How does a small protein grip a surface that mixes oily side chains, exposed backbone and charged groups, mostly on loops? Each asks for different chemistry, and any polar group that gets covered needs a partner to replace the water it loses. This is the problem posed by a site on the molecular chaperone TorD from Gordonibacter.

Target sequence: MNEDVLLHAIGMADSCELMSAAFAFPDEDLANALSSGLFMDDALACLLDADAGETALGQASAALTDFARTDAAELIEVLRKGNTIMFLTPGNDVPVWPYEAAFRYTAENHQGAPSLFRSARTIDVERHMREAGVLPKNARREPSDSVWNEFSFLSFLYGSLAAALQEGRDGDAEVWRDRIARFWDEHASCWLSAFMEKTREESSAQTYGKEYAALASLGKIVLYMVEADVSQWKNRG

Starting minibinder, 74 residues: SDAIDELFDSLLEKSETSPEAFALLRLLMLIDADMDASGNDDADELIGRLRKAARKYGLKVEKRNGRMVVVPAN

Predicted structure:
């Protein structure tokens, strides 16, 4: 078993978990971690474990270093205002939809309000989760295809790959790679990088949102690394 | 709680045909997330905040046959 391959899978699982926390509705734990520098330390450690190059590490550091200039009490207020303005504005004029089906519906220039819970795309995300042994969290009150749920699912998939590798179960590891690649091709790659870019673009038009531009920059790094993995795995065959 | 779940269900059903219900559903999602992130599980507070917001959209929260629902204010 190649220790570098195992460490990469662990780093990717942890990177995806941090991205899920970064885009979920902000709580005090997130604000404390960003303000103290602990979030940045964890992100850099996860990216290093995933064998990110020096350019990616530098970009991640540049995106995250300024959070320490704001105390946690102020940061939580700013994050919540930014999250609300960018992603949770009532009605259908949301600057950036944080759900795959809604984001893609709008990107395809359809008129009217997107479906948040009953879209075929949302249901198919849930199917990927169930087939991997995951029950969708809070599906009654929250669409399962949110940015943070898709990152949490990617984290689960990479973690399951890491567990198979650690136990020397190469056949199972290949199944987990296939699950990552299928979810990537059918869902995550269809919108998540575009979501991060749209978030960066919209942050300049909003009173509160620059924090999400920074977090979106980190998200693009992580998503690029997932794409590199899937491309590499496809080229092996 | 059951009452909050019932309000989600009522708004989700109506949101497919009512822009006002869609907007209020989005606001309910925000209130729920905000209170959860603050460790606040006071269902009566959430319902109170929703009642105030519903008036802006020509809607009201009421109880029908033991279930919490959102209906047109008139």
């Amino acid at each position: 078993m190649n220790e570098d391959v195992l460490l990469h899978a662990i780093g990717m699982a942890d990177s995806c978990e941090l991205m899920s926390a970064a885009f979920a509705f902000p709580d005090e734990d997130l604000a404390n971690a960003l303000s103290s520098g602990l979030f940045m330390d964890d992100a850099l450690a996860c990216l290093l474990d995933a064998d990110a190059g020096e350019t990616a590490l530098g970009q991640a550091s540049a995106a995250l270093t300024d959070f320490a200039r704001t105390d946690a009490a102020e940061l939580i207020e700013v994050l919540r205002k930014g999250n609300t303005i960018m992603f949770l504005t009532p009605g259908n004029d949301v600057p950036v939809w944080p759900y795959e089906a809604a984001f893609r519906y709008t990107a395809e220039n359809h008129q009217g309000a997107p479906s948040l819970f009953r879209s075929a795309r949302t249901i198919d995300v849930e199917r990927h989760m169930r087939e991997a042994g995951v029950l969708p969290k809070n599906a009654r009150r929250e669409p399962s295809d949110s940015v943070w749920n898709e990152f949490s699912f990617l984290s689960f998939l990479y973690g399951s790959l890491a567990a198979a590798l650690q136990e020397g179960r190469d056949g199972d590891a290949e199944v987990w790679r296939d699950r990552i690649a299928r979810f990537w091709d059918e869902h995550a790659s269809c919108w998540l990088s575009a979501f991060m870019e749209k978030t960066r673009e919209e942050s300049s038009a909003q009173t509160y949102g620059k924090e999400y531009a920074a977090l979106a920059s980190l998200g693009k790094i992580v998503l690029y690394m997932v794409e590199a993995d899937v491309s590499q795995w496809k080229n092996r065959g | 709680s059951d009452a909050i779940d019932e309000l989600f269900d009522s708004l989700l059903e109506k949101s497919e045909t009512s822009p006002e219900a869609f907007a209020l559903l989005r606001l309910l999602m925000l209130i729920d997330a905000d209170m959860d992130a603050s460790g606040n599980d006071d269902a009566d507070e959430l319902i109170g905040r929703l009642r105030k917001a519903a008036r802006k959209y020509g809607l009201k929260v009421e109880k029908r046959n033991g279930r919490m629902v959102v209906v047109p204010a008139n």

All structures and outcomes here are computed, and none has been checked by experiment. Each design makes one or more swaps in the running best, which at first is the starting binder.

Imagine a binder that differs from the running best only by R26I. How would its affinity compare?

Result: Far lower predicted affinity. Arg26, on the binder's second helix, hydrogen-bonds to the backbone of target Phe87 and lies against Leu88, Pro90 and Trp97. Isoleucine cannot make that bond, which may be why this design has no reliable placement.

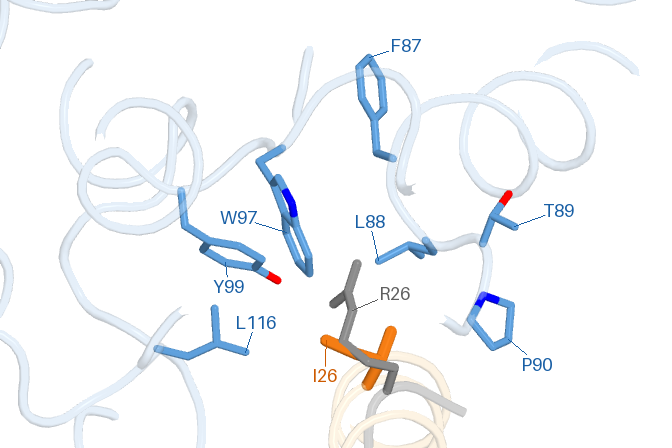
R26I, with the old side chain gray, the new one orange, and target residues including Phe87, Pro90 and Trp97 blue. Throughout, dashed lines are the polar contacts of just the one model drawn; the description keeps to bonds found in a majority of the models.

Which direction does affinity move with D5L/L30M?

Result: Steeply downward, by prediction. Binder Asp5, on the first helix, forms salt bridges with target Arg140 and Arg141, while binder Leu30, on the second, meets target Phe25, Thr84 and Leu88. The new pose is uncertain. Lost charge is a plausible cause, but either swap could be responsible.

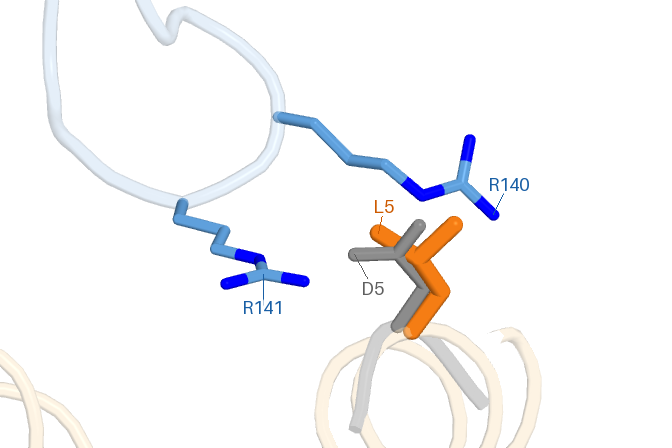
D5L by target Arg140 and Arg141, with the variant laid onto the earlier pose.

Would L30I hurt how this binder sticks?

Result: Yes, it is predicted to hurt, and no dependable pose emerges. Isoleucine is as oily as leucine but branches nearer the backbone, so its shape may fit less well against target Phe25, Thr84 and Leu88.

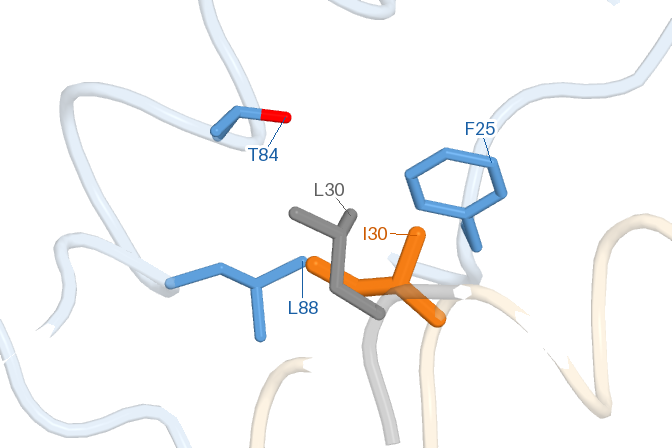
L30I among target Phe25, Thr84 and Leu88.

Picture the running best with A33F/A37N. How would its affinity compare?

Result: Much lower computed affinity. Both alanines, on the binder's second helix, rest against target Phe25. One gains bulk and the other polarity, and without a trustworthy pose their effects cannot be separated.

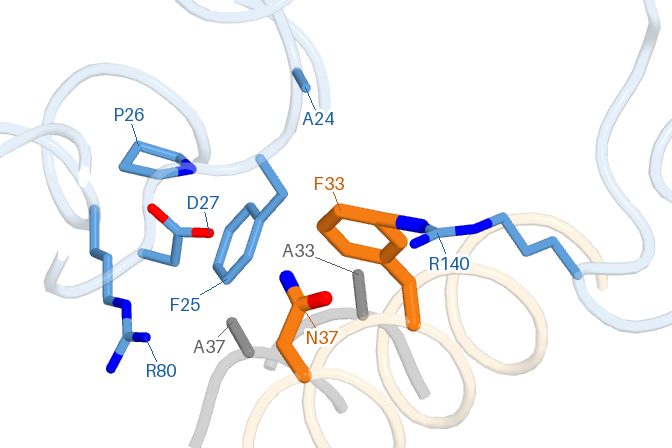
A33F/A37N near target Phe25, Pro26 and Asp27.

Which way does affinity go with R26F/L30N?

Result: Sharply downward in the prediction, with no settled pose. Phenylalanine cannot keep the hydrogen bond to target Phe87, and asparagine puts a polar amide where leucine meets target Phe25 and Leu88. Either mismatch could contribute.

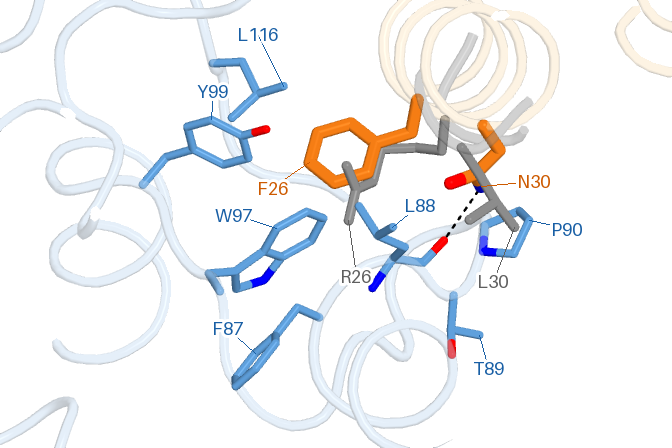
R26F/L30N near target Phe87, Leu88, Pro90 and Trp97.

Would F22L hurt binding?

Result: Yes, binding is expected to weaken. Phe22, on the binder's second helix, nestles among target Gly91, Asn92, Trp97, Ala113 and Leu116. Leucine probably fills this space less well than a flat ring, though the design cannot be placed with confidence.

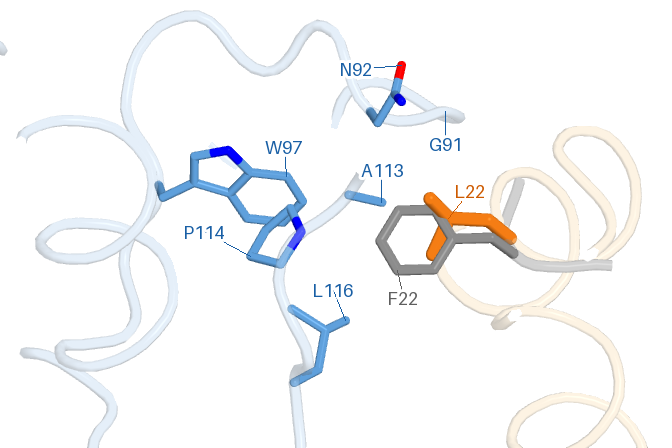
F22L among target Gly91, Trp97, Ala113 and Leu116.

Suppose the only difference is L30W/S38Y. How would affinity compare?

Result: Comparable predicted affinity, so neither swap is kept. Binder Trp30 hydrogen-bonds to target Thr84 and still meets Leu88, but leaves Phe25. Farther along the helix, Tyr38 reaches target Glu28 and hydrogen-bonds to Arg80, which also pairs with binder Asp34. These gains may simply offset the loss.

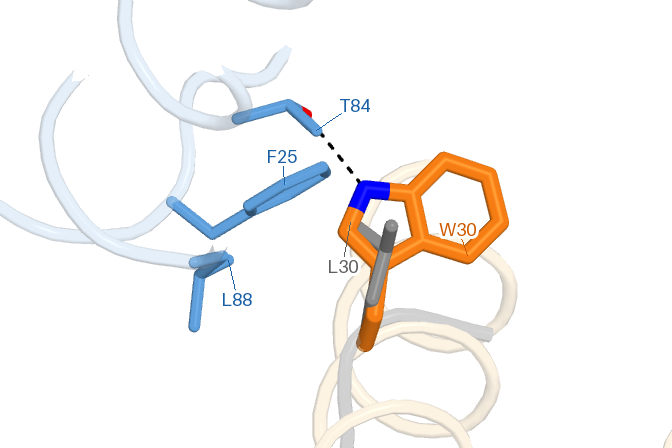
L30W beside target Phe25, Thr84 and Leu88.

Which direction does affinity move with R26Q?

Result: Strongly upward, as modelled, and this becomes the running best. In place of arginine's bond to target Phe87, binder Gln26 hydrogen-bonds to the backbone of target Thr89 and Gly91 and lies against Pro90. The shorter, neutral amide seems better matched to this loop, even though binder Phe22 loses touch with target Asn92.

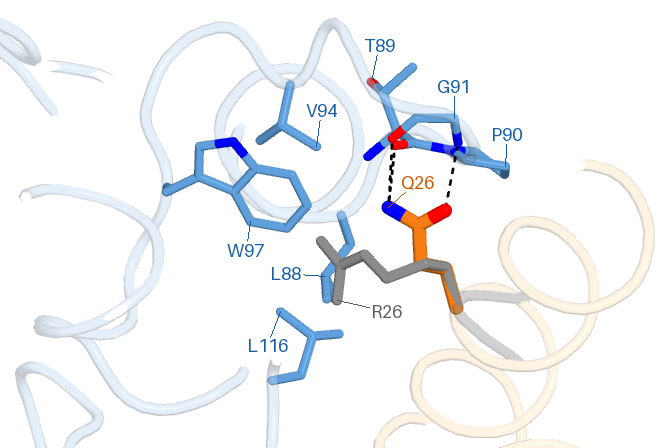
R26Q beside target Thr89, Pro90 and Gly91.

Would D9Y/A37M hurt the binder's hold?

Result: Yes, it is predicted to hurt badly. Asp9, on the binder's first helix, gives up its salt bridge to target Arg140, and a long methionine replaces the alanine beside target Phe25 and Asp27. Lost charge or crowding could be at work, but the pose is too uncertain to tell.

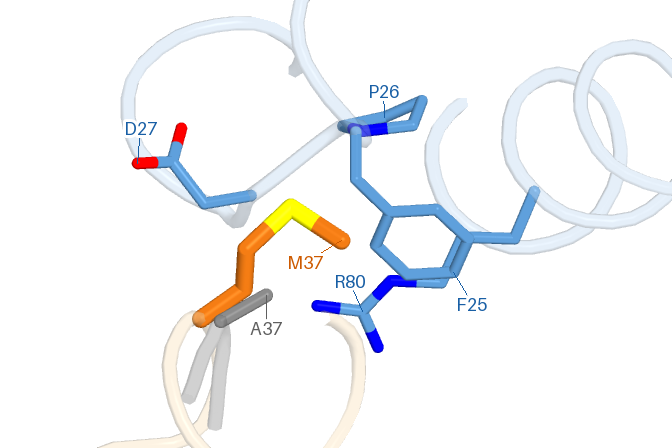
A37M near target Phe25 and Asp27, with the variant laid onto the earlier pose.

Imagine the running best carrying D34E/S38D. How would its affinity compare?

Result: Higher predicted affinity, and both swaps carry forward. Binder Ser38 only grazes target Arg80, whereas Asp38 forms a salt bridge with it. Binder Glu34 keeps the contact with target Phe25. Meanwhile, target Arg140 gains a bridge to binder Asp5 and is no longer close to binder Arg67. Better charge matching is the likely reason, though neither swap is tested alone.

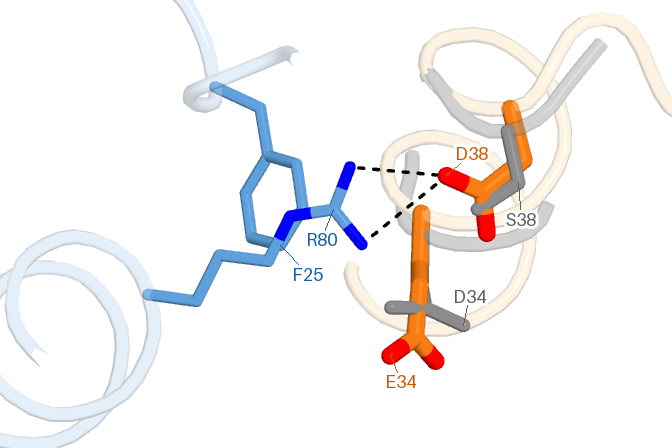
D34E/S38D beside target Phe25 and Arg80.

Where does affinity go with S1W/F22V/A37R?

Result: Far downward, by computation, with no credible pose. Ser1, at the binder's tip, makes a backbone hydrogen bond with target Arg141. Besides replacing it, this design removes the ring next to target Trp97 and puts a long, charged side chain by target Phe25. The earlier F22L design makes valine a suspect, but all three swaps may matter.

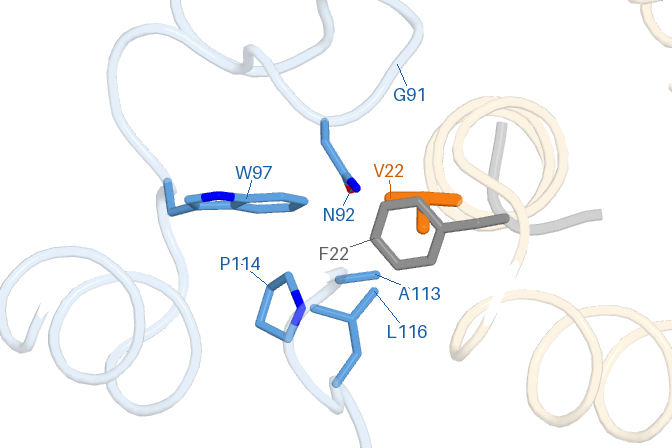
F22V among target Gly91, Trp97, Ala113 and Leu116.

Would A23L hurt how the binder sticks?

Result: Yes, modelled binding weakens. Ala23, on the binder's second helix, only brushes target Pro90 and Gly91. Leucine presses on Pro90, but binder Phe22 loses target Gly91 and binder Gln26 loses its bond to target Thr89. The added bulk appears to disturb its neighbours' fit.

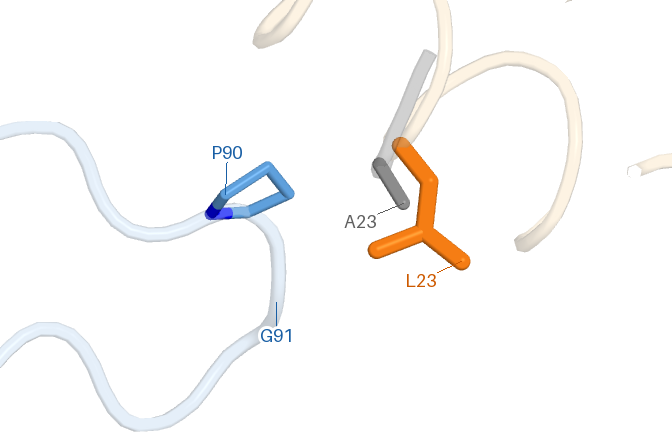
A23L beside target Pro90 and Gly91.

Consider a version differing only by I4L/D5M/M29R. How would its affinity compare?

Result: Far lower predicted affinity. On the binder's first helix, Leu4 scarcely reaches target Arg141, and Met5 touches Arg140 and Arg141 without aspartate's salt bridges. Binder Ser1 loses its hydrogen bond too. On the second helix, Met29 sits against target Tyr99, Leu116, Phe117 and Pro143, whereas arginine hydrogen-bonds to Tyr99 and the Arg141 backbone and pairs with Glu142. The new polar contacts apparently do not repay the lost packing and charge pairs.

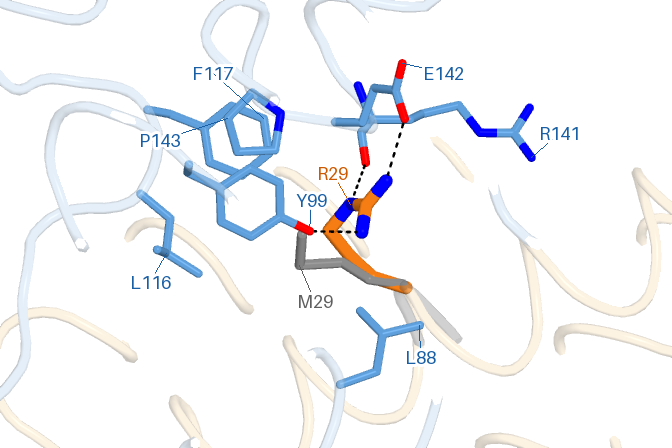
M29R among target Tyr99, Phe117, Arg141, Glu142 and Pro143.

Which direction does affinity move with L12A?

Result: It stays about put in the prediction, and the running best is unchanged. Leu12, on the binder's first helix, touches target Phe117 and Arg118, while alanine keeps only Phe117. New contacts may compensate, including a hydrogen bond from binder Glu16 to target Ser115 and packing of binder Leu25 against target Phe117.

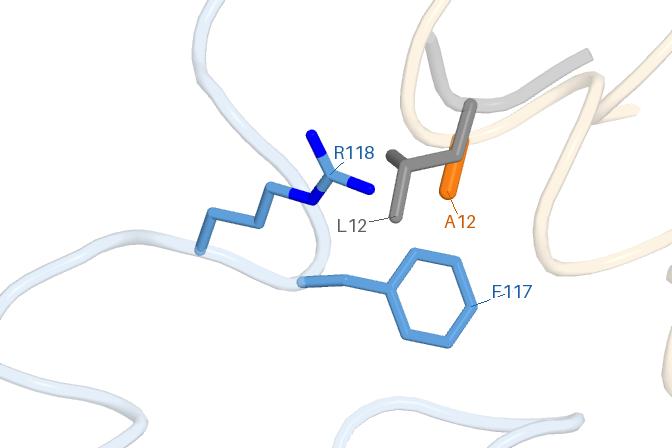
L12A beside target Phe117 and Arg118.

Would L12Y/L27E hurt binding?

Result: No, little effect is expected, and neither swap is kept. Binder Tyr12 holds on to target Phe117 and Arg118 and adds a hydrogen bond to Ser115. Glu27, on the binder's second helix, rests against target Pro90 as leucine does. Both positions seem to accept quite different side chains.

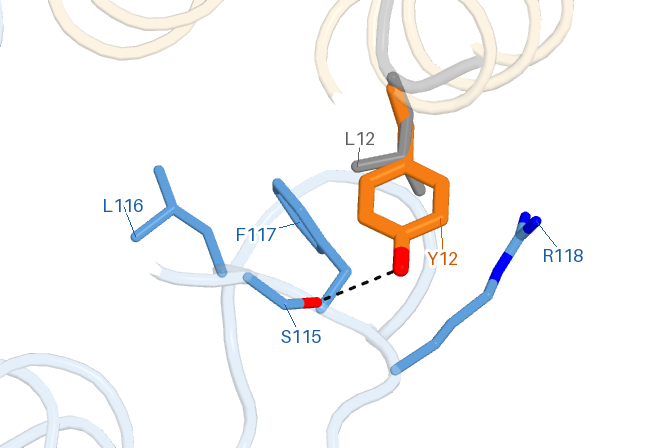
L12Y beside target Ser115, Phe117 and Arg118.

Picture the running best with S1D/L27V/A33I. How would its affinity compare?

Result: Similar computed affinity, so the running best stays. Binder Asp1 drops serine's backbone bond to target Arg141, while Val27 still meets target Pro90 and Ile33 still meets target Phe25. Binder Leu30 parts from target Leu88, and binder Ala37 from target Asp27. This suggests that the bond at the tip is dispensable and that position 33 has room for more than alanine.

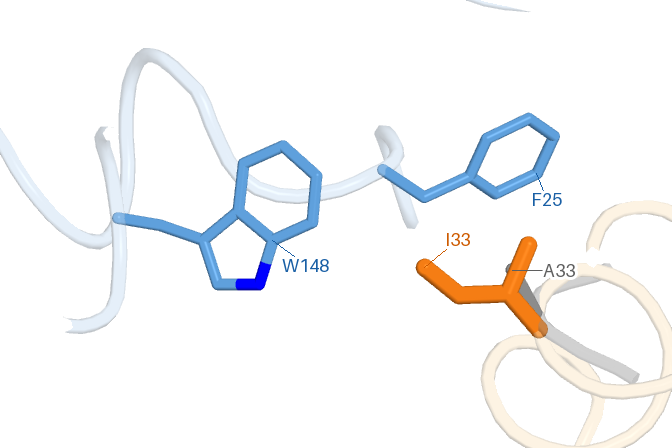
A33I near target Phe25 and Trp148.

Which way does affinity go with L12A/A23K/D32V?

Result: Essentially nowhere, as modelled, and the swaps are set aside. Binder Ala12 again keeps only target Phe117, and Lys23 lies along target Pro90 and Gly91, perhaps bending more easily than leucine. Asp32, on the binder's second helix, forms a salt bridge with target Arg141, whereas valine finds no lasting partner. Either that bridge adds little or new contacts, such as binder Glu13 against target Arg118, make up for it.

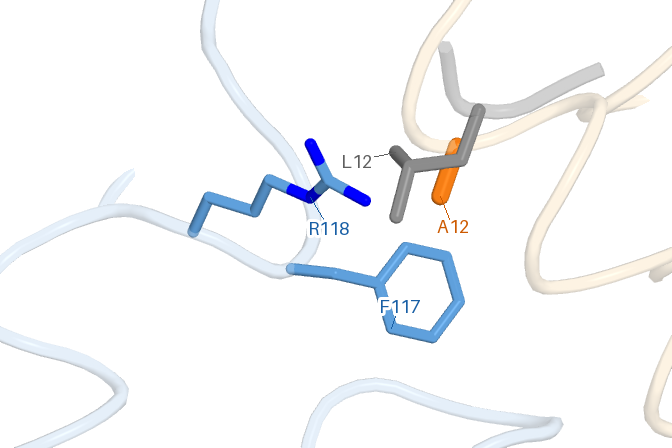
L12A next to target Phe117 and Arg118.

Would L12I/D32N/A33F hurt how the binder sticks?

Result: No, it is actually predicted to help, and all three swaps are kept. Binder Ile12 stays on target Phe117, and Asn32 only skims target Arg141. Where binder Ala33 touches just target Phe25, phenylalanine also reaches Leu88, Glu142 and Trp148. That broader packing is the likeliest source of the gain, although the swap is never tested alone, and binder Met29 and Leu30 lose target Leu116 and Leu88 respectively. The earlier drop with A33F/A37N may therefore reflect the asparagine, or the different binder it was made in.

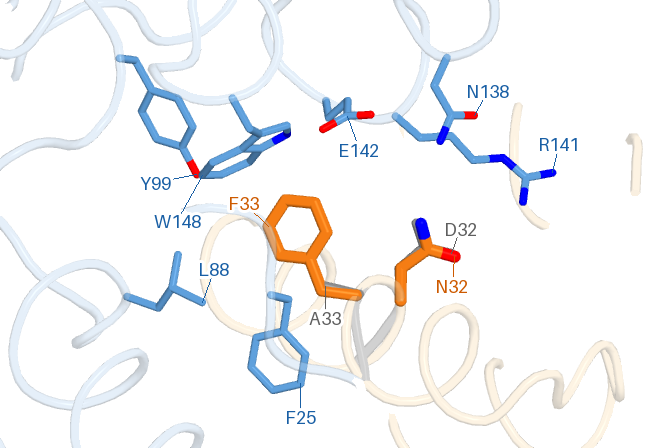
A33F/D32N among target Phe25, Leu88, Arg141, Glu142 and Trp148.

This design is the best overall. It differs from the start by L12I/R26Q/D32N/A33F/D34E/S38D and is predicted to bind far better, with a confidently modelled interface.

Final sequence: SDAIDELFDSLIEKSETSPEAFALLQLLMLINFEMDADGNDDADELIGRLRKAARKYGLKVEKRNGRMVVVPAN

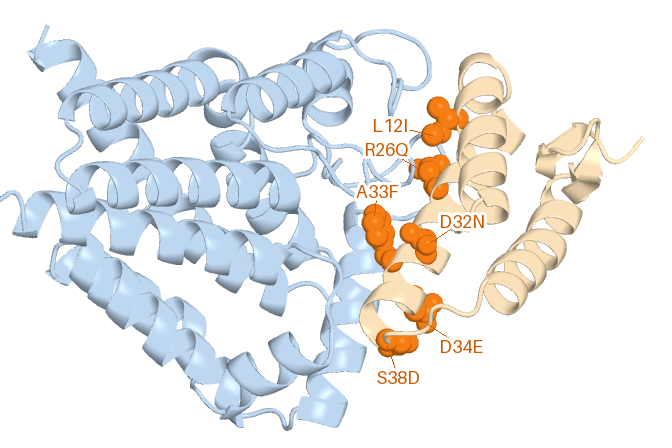
The whole final complex, with the target pale blue, the binder pale orange, and the side chains that differ from the start as orange spheres.

What does this target want from a binder? On the binder's second helix, the predictions favor glutamine at position 26, bonding to the backbone of target Thr89 and Gly91, with oily side chains on either side. These are an aromatic ring at 22 by target Trp97, methionine at 29 by target Tyr99 and Phe117, leucine at 30 by target Phe25, and probably phenylalanine at 33, reaching target Trp148. Around this core they favor acids facing the target's arginines: binder Asp5 and Asp9 toward Arg140 and Arg141, and binder Asp38 toward Arg80. Binder positions 12, 27 and 32 look forgiving.

The predictions disfavor isoleucine at binder position 26 or 30 and leucine at 22 or 23. Less certainly, because these swaps come only in combination, they also argue against removing the acids at 5 and 9, putting arginine at 29, or replacing the small alanine at 37 with something larger.